# Substitutions in a minibinder against a C1q domain-containing protein

The target was a C1q domain-containing protein from Chryseobacterium glaciei.

Target sequence: MKKHIFSLLAVINSLFSFSQIGINTPTPQKTLHVNGSLQVTRELNLGGDDATEGNAGNKGQILTSNGSGQVPNWTDPNTSAGSMTFSGLGERTTLSNIIQPSVTVYVPYETIPLISANLMYETSTNSFVVLKAGYYQCMAFIRFDFLSSPTGAANTGIFIVRNDFPNVIGAVTSSVISGQTGLYSNLAGIGYFNVGDKIKTAIIVGGKEWKYDVGNLSITRIN

Starting minibinder: MSEKEVEELRRKIKEIKNSKDLDFQEIKRVAEEVLENIDSFSKEQLKEIKEDIDEIMQKLFNAPAEKREEYYKAMAILNPVLKKIIEKLKQ

Here is the predicted structure of the unmutated complex.
Amino acid sequence: MKKHIFSLLAVINSLFSFSQIGINTPTPQKTLHVNGSLQVTRELNLGGDDATEGNAGNKGQILTSNGSGQVPNWTDPNTSAGSMTFSGLGERTTLSNIIQPSVTVYVPYETIPLISANLMYETSTNSFVVLKAGYYQCMAFIRFDFLSSPTGAANTGIFIVRNDFPNVIGAVTSSVISGQTGLYSNLAGIGYFNVGDKIKTAIIVGGKEWKYDVGNLSITRIN
Amino acid sequence: MSEKEVEELRRKIKEIKNSKDLDFQEIKRVAEEVLENIDSFSKEQLKEIKEDIDEIMQKLFNAPAEKREEYYKAMAILNPVLKKIIEKLKQ
Repeated sequence: MKKHIFSLLAVINSLFSFSQIGINTPTPQKTLHVNGSLQVTRELNLGGDDATEGNAGNKGQILTSNGSGQVPNWTDPNTSAGSMTFSGLGERTTLSNIIQPSVTVYVPYETIPLISANLMYETSTNSFVVLKAGYYQCMAFIRFDFLSSPTGAANTGIFIVRNDFPNVIGAVTSSVISGQTGLYSNLAGIGYFNVGDKIKTAIIVGGKEWKYDVGNLSITRIN
Repeated sequence: MSEKEVEELRRKIKEIKNSKDLDFQEIKRVAEEVLENIDSFSKEQLKEIKEDIDEIMQKLFNAPAEKREEYYKAMAILNPVLKKIIEKLKQ
């Protein structure tokens, strides 16, 4: 009687076991608890259920949380709210021809080392053309030289332009002093751009003939 | 445009140049008049108008923050005038 009761209790106790797995832990806190490293040689499928396959995502997607108790998502990093997507870089190094005082110049960029699908570069207008609507952070840098000593005040402006001046998302103006032979100028601006809108750098130098040379324009979409 | 009308327009440009408070509508009228009558000026007169416009442009850079949009519109209106004058001076 005692041996049969012990065997029956052992069998009954085995029927009430929970199917939890602890790797290097005797107290798993979830169905699978790995108290250490995990190596996954191929894809990681997430979601589905006990009878259906989950999702391994697409190339370049990142794993994002949907919170407690929810399946994570595979998401495109350039669509995440609050993220920033580097969209374009224009660069120049060549010294320009002489420019007359107060003439507006849209800065031509000579090379485009980086450009995303959000933009294209149009050399005929010296513009980045917007292909995906949204907010863009733009940063511009330009060097320019004065060709004569100023006889009076000489004011300069550098602008980040949406389509055409005077539609600006950022502006820096400066007054230069006697004996100053040039100026490095930089600015940043954030603005909303529609598909087909153009992003340019404009410069204006008053009171003297001038040239421009080195510069860049970097453009980042704010998701 | 008569010589008297040319001198009156040039006087208006100098008044704008010397004004402490720049008026967009006056600048627009003057810009339009210069463009419409571009062939009425001698090369010496165009050089003087170009210099006066450059001085007006330099004052537009110093706009109070609340007038900056208005002043930038004035700069944009004056830019094609300058380009046209430069073109005429090369002929």

All structures and binding outcomes described here were predicted by computation, and none was measured in an experiment.

## D54L, R68K and K83E

The binder's D54, on helix 3, hydrogen-bonded to target S102 and the backbone of G207. On helix 4, R68 had no steady partner, and K83 grazed target V103 and T104. Replacing all three was predicted to destabilize the complex severely.

E83 rested against V103 and K68 stayed free, while L54 only brushed target P101 and S102. A leucine side chain cannot form hydrogen bonds, so losing those of D54 was the likeliest cost.

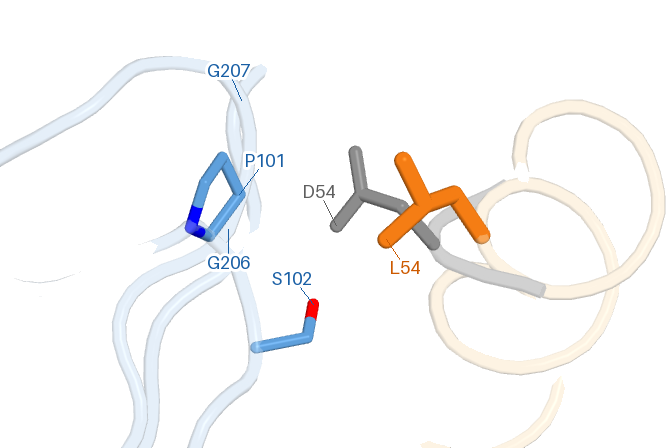
D54L beside target P101, S102, G206 and G207, with the old side chain in gray, the new one in orange and target residues in blue. Throughout, dashed lines are the polar contacts of just the one model drawn; only those that persist from model to model count as bonds in the text.

## F61Q, Y72N and N79H

The binder's F61 lay across target N155, T156, G157, T173 and I204. Y72 covered target F159, F165, V168 and A171, and N79 bonded to the backbone of target T104. The modelled interface deteriorated sharply with these substitutions.

The variant could not be placed reliably. Taking the tyrosine ring off a hydrophobic patch was one plausible cause, though the three changes could not be separated.

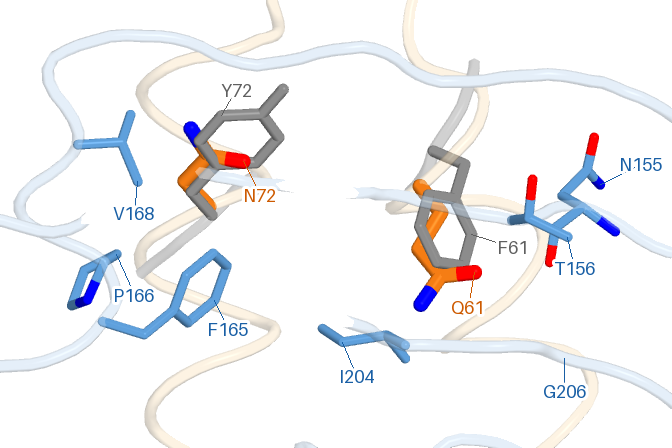
F61Q and Y72N, overlaid on the earlier design's pose, near target N155, F165, V168 and I204.

## K50R, F61V and A76S

In the starting binder, K50 bonded to target Q100, F61 lay on the target's strands, and A76 touched target F165 and P166. This combination was expected to enhance affinity, and it became the best design so far.

R50 leaned on target P101, V61 kept T173 and I204, and S76 kept F165. The backbone of binder D54 gained a hydrogen bond to target S102, while Y72 reached P166 and L82 reached V103. A smaller residue at 61 may have let the helices settle differently, but no substitution was tested alone.

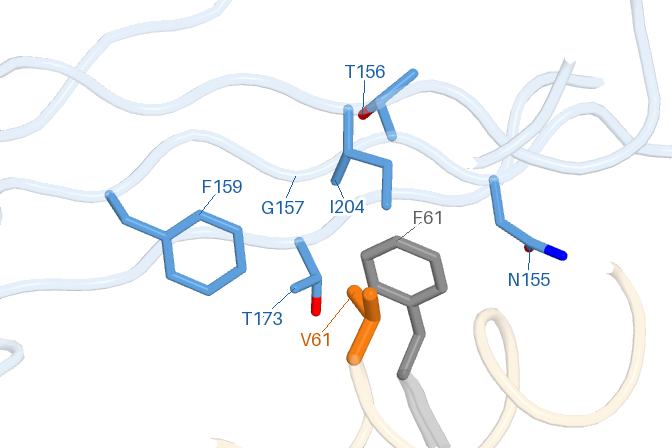
F61V among target N155, T156, G157, F159, T173 and I204.

## M57E and L82V

Binder M57 and L82 both sat against target S102, and L82 also met V103. Changing the pair was expected to hurt badly.

E57 still touched S102, but the shorter V82 scarcely reached that loop. D54 lost its backbone bond, and V61 lost target I204. Looser packing and the cost of partly burying a charge could both have contributed.

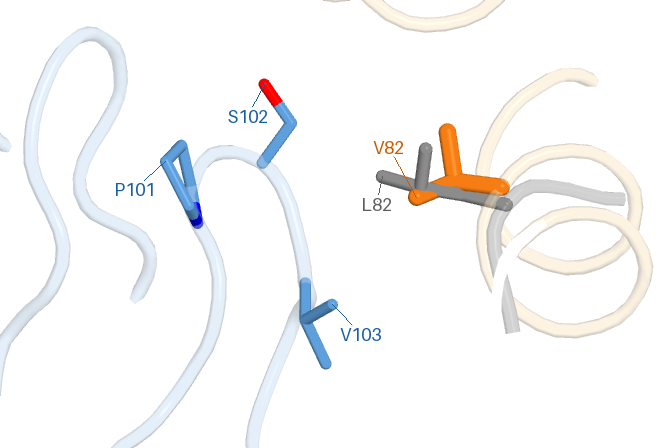
L82V next to target P101, S102 and V103.

## Y72F

The binder's Y72 nestled against target F159, F165, P166 and V168. Removing its hydroxyl left predicted affinity about the same, and tyrosine was retained.

F72 kept all these partners, suggesting that the aromatic ring did the work on this nonpolar surface.

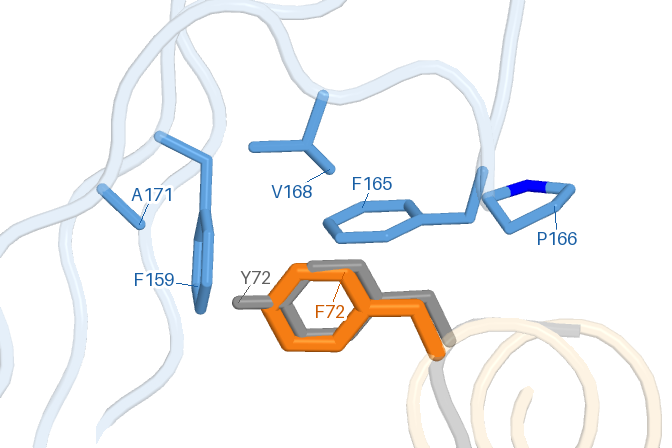
Y72F with target F159, F165, P166, V168 and A171.

## V61A, Y72R and L82V

Binder V61 contacted target T173 and I204, Y72 covered the patch around F165, and L82 met S102 and V103. A large reduction in affinity was expected for this variant.

A61 and V82 made only glancing contacts, and R72 held target F165 and V168 but lost F159 and P166. Shortening two side chains while putting a charge on a hydrophobic surface probably sacrificed too much packing.

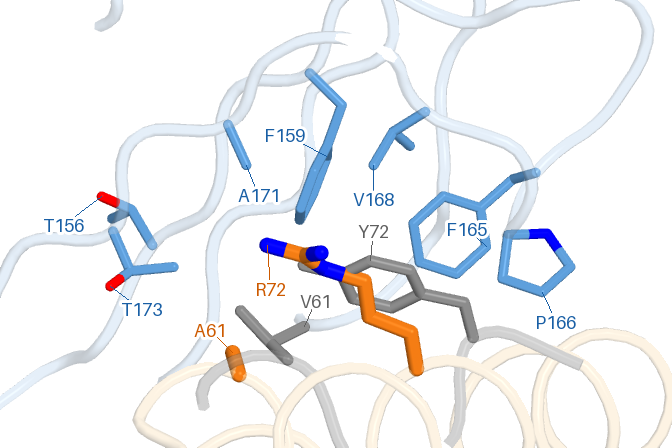
Y72R and V61A near target F159, F165, P166, V168 and T173.

## N79E

The binder's N79 lay against target T104 and bonded to its backbone. Glutamate was expected neither to help nor to hurt, and it was not adopted.

E79 lost that bond and D54 lost its backbone bond, while S76 gained target P166 and Y72 traded P166 for A171. These shifts may have offset one another.

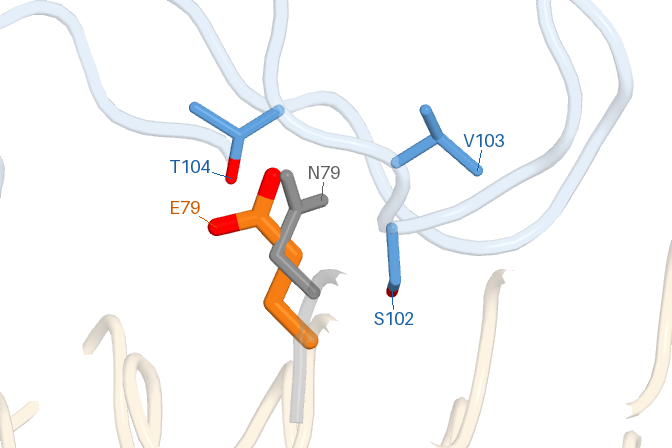
N79E alongside target S102, V103 and T104.

## E69S

Binder E69, on helix 4, only skimmed target P166. With serine, the predicted stability of the complex was essentially unchanged, so glutamate stayed.

S69 skimmed the same proline, as would suit a peripheral position that contributed little.

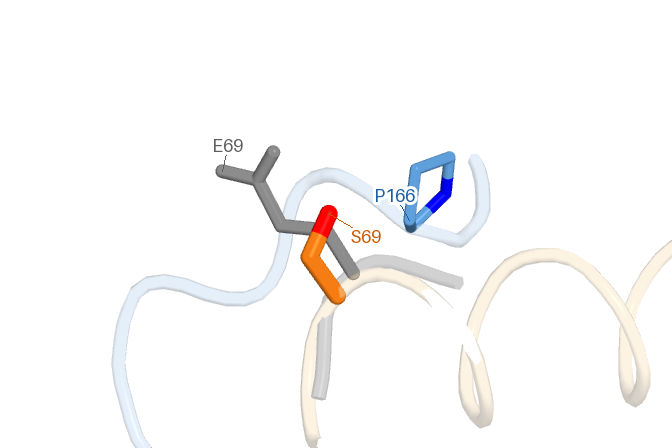
E69S near target P166.

## D54S and N79V

The binder's D54 bonded to target S102 and G207, and its N79 to T104. Together, the substitutions were predicted to destabilize the complex greatly.

No dependable binding arrangement emerged. Serine may have been too short to bridge the two target loops as aspartate had, and valine offered no side-chain hydrogen bond.

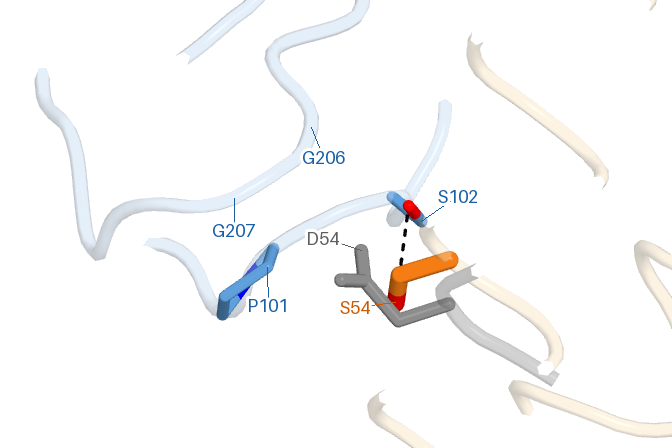
D54S with target P101, S102, G206 and G207.

## D54A and M75E

This variant altered the same bridging aspartate along with binder M75, which rested on target F159 and F165. The modelled interface deteriorated drastically.

The binder's position was too uncertain to read contacts from. Alanine removed the bridging carboxylate, and glutamate brought a charge toward aromatic rings, so either could have been responsible.

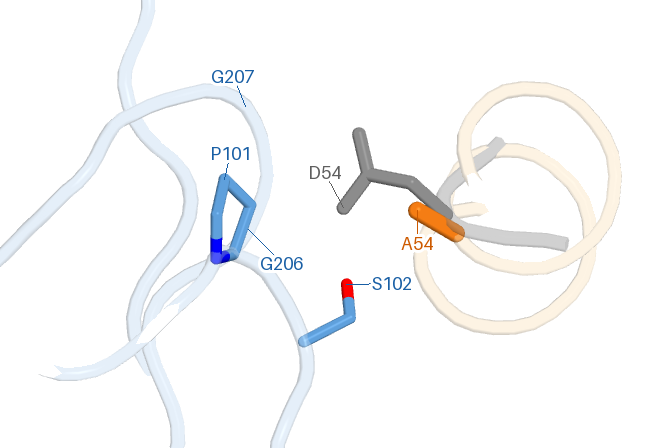
D54A, superimposed on the earlier design's pose, beside target P101, S102, G206 and G207.

## R50L and Q58H

On the binder's helix 3, R50 touched target P101 and Q58 touched target G206. The variant was expected to reduce affinity.

H58 formed hydrogen bonds with target N155, but L50 merely brushed Q100, and S76 lost F165. The lost packing may have outweighed the new bonds.

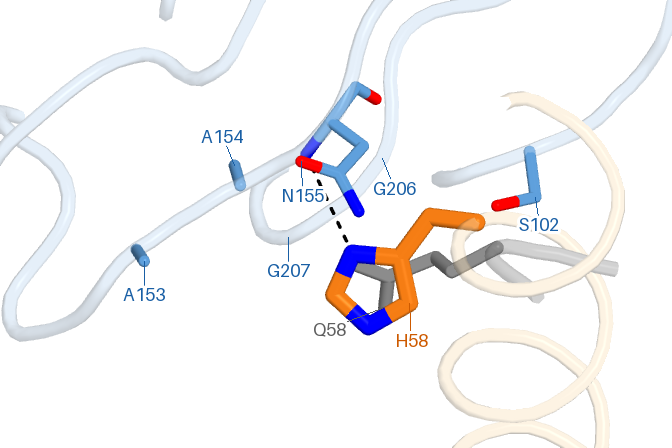
Q58H near target A153, A154, N155, G206 and G207.

## R50W and S76I

Binder R50 lay against target P101, and S76 against F165. These bulky replacements were expected to hurt considerably.

W50 contacted target Q100 and P101, and I76 kept F165. However, D54 lost its backbone bond to S102, and L82 lost V103. Added bulk at either site may have nudged the binder off that loop, although the contacts did not clearly explain so large a loss.

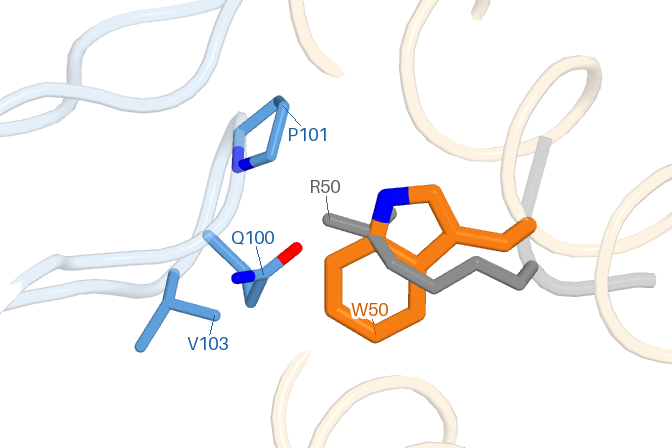
R50W beside target Q100, P101 and V103.

## R50M, D54S and Y72E

The binder's R50 met target P101, D54 linked S102 to G207, and Y72 covered the hydrophobic patch. The triple substitution was predicted to destabilize the complex strongly.

It yielded no trustworthy placement. As in earlier variants, disturbing the aspartate bridge or removing the ring at 72 offered a likely explanation.

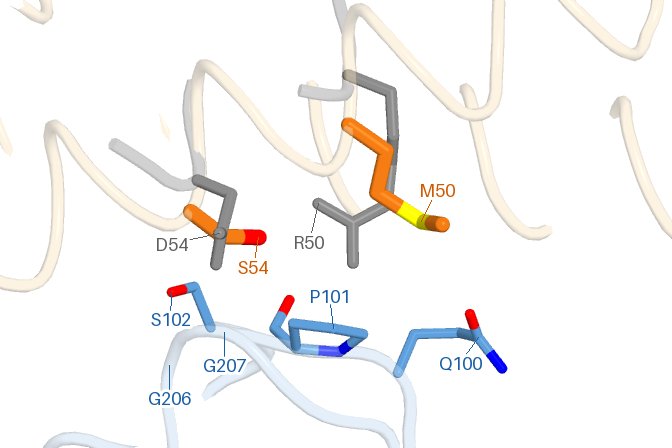
D54S and R50M with target Q100, P101, S102, G206 and G207.

## M57Q

Binder M57 pressed against target S102. Glutamine made no appreciable difference to expected affinity, and methionine was kept.

Q57 preserved that contact, although D54 lost its bond to target G207 and V61 lost T173. The position apparently tolerated a neutral polar residue of similar length, and the G207 bond alone did not seem indispensable.

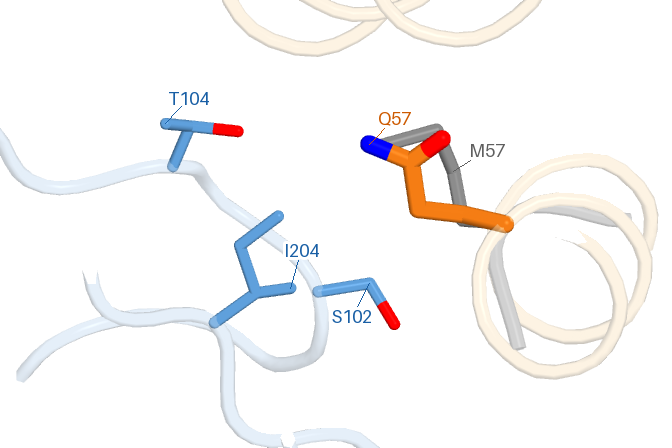
M57Q among target S102, T104 and I204.

## V61Q and N79D

The binder's V61 sat on target T173 and I204, while N79 bonded to the backbone of T104. The modelled interface improved, and both substitutions entered the best design so far.

Q61 hydrogen-bonded to the backbone of target G157 and lay against F159 and I204. D79 kept the T104 backbone bond and added one to its side chain. Glutamine's reach and aspartate's ability to accept a bond from a hydroxyl probably suited these sites, though their separate contributions were unknown. Q61 had also appeared in the much poorer variant with Y72N and N79H, which showed why a residue should not be judged from one combination.

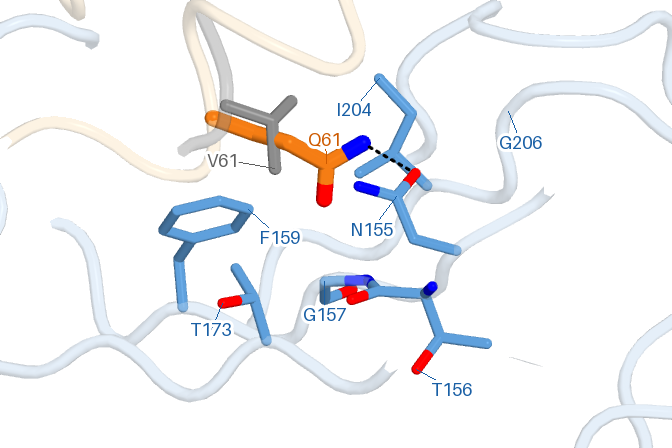
V61Q with target T156, G157, F159, T173 and I204.

## R50Y

In the updated binder, R50 only grazed target Q100. Tyrosine was predicted to stabilize the complex and was carried forward.

Y50 lay against target P101 and hydrogen-bonded to its backbone. Aromatic rings pack well on proline, and this pairing seemingly outweighed the loss of D54's backbone bond and packing with S102, and of L82's contact with V103.

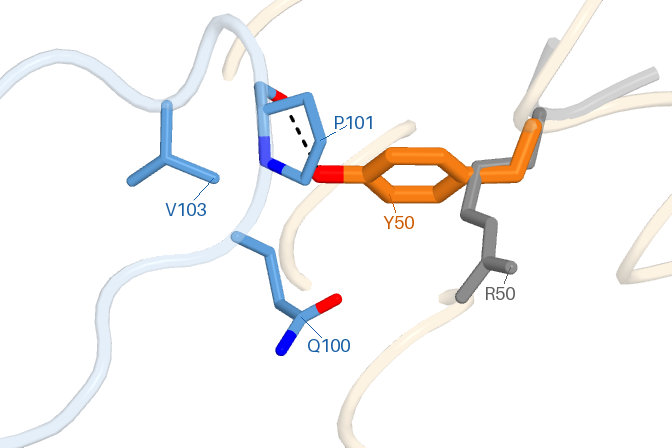
R50Y next to target Q100, P101 and V103.

## The final design and what the target favors

The best design overall carried K50Y, F61Q, A76S and N79D, and was predicted to form a far more stable complex than the starting binder.

Final sequence: MSEKEVEELRRKIKEIKNSKDLDFQEIKRVAEEVLENIDSFSKEQLKEIYEDIDEIMQKLQNAPAEKREEYYKAMSILDPVLKKIIEKLKQ

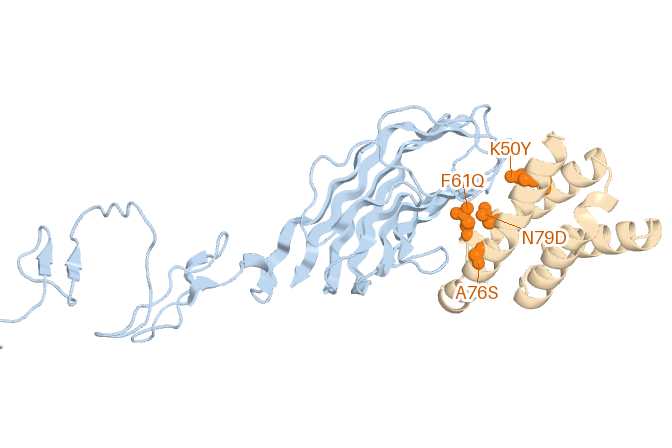
The whole final complex, with the target in pale blue, the binder in pale orange and side chains that differ from the start as orange spheres.

On the binder's helix 3, the predictions favored side chains that could hydrogen-bond to the target's backbone: tyrosine at 50 against P101, aspartate at 54 between G207 and the S102 side chain, and glutamine at 61 reaching G157 and I204. Binder Q58 and N62 added bonds to target N155.

On helix 4, they favored an aromatic ring at 72, methionine at 75 and a small residue at 76 over the hydrophobic patch around target F165. Aspartate at 79 suited target T104, and leucine at 82 reached S102. Of the retained substitutions, only tyrosine at 50 was tested alone.

The predictions argued against replacing D54, removing the ring at 72, shortening L82, or placing glutamate at 57 or 75. Leucine, methionine and tryptophan at 50 also appeared only in poorer variants. All these warnings came from combined substitutions, so each remained an inference.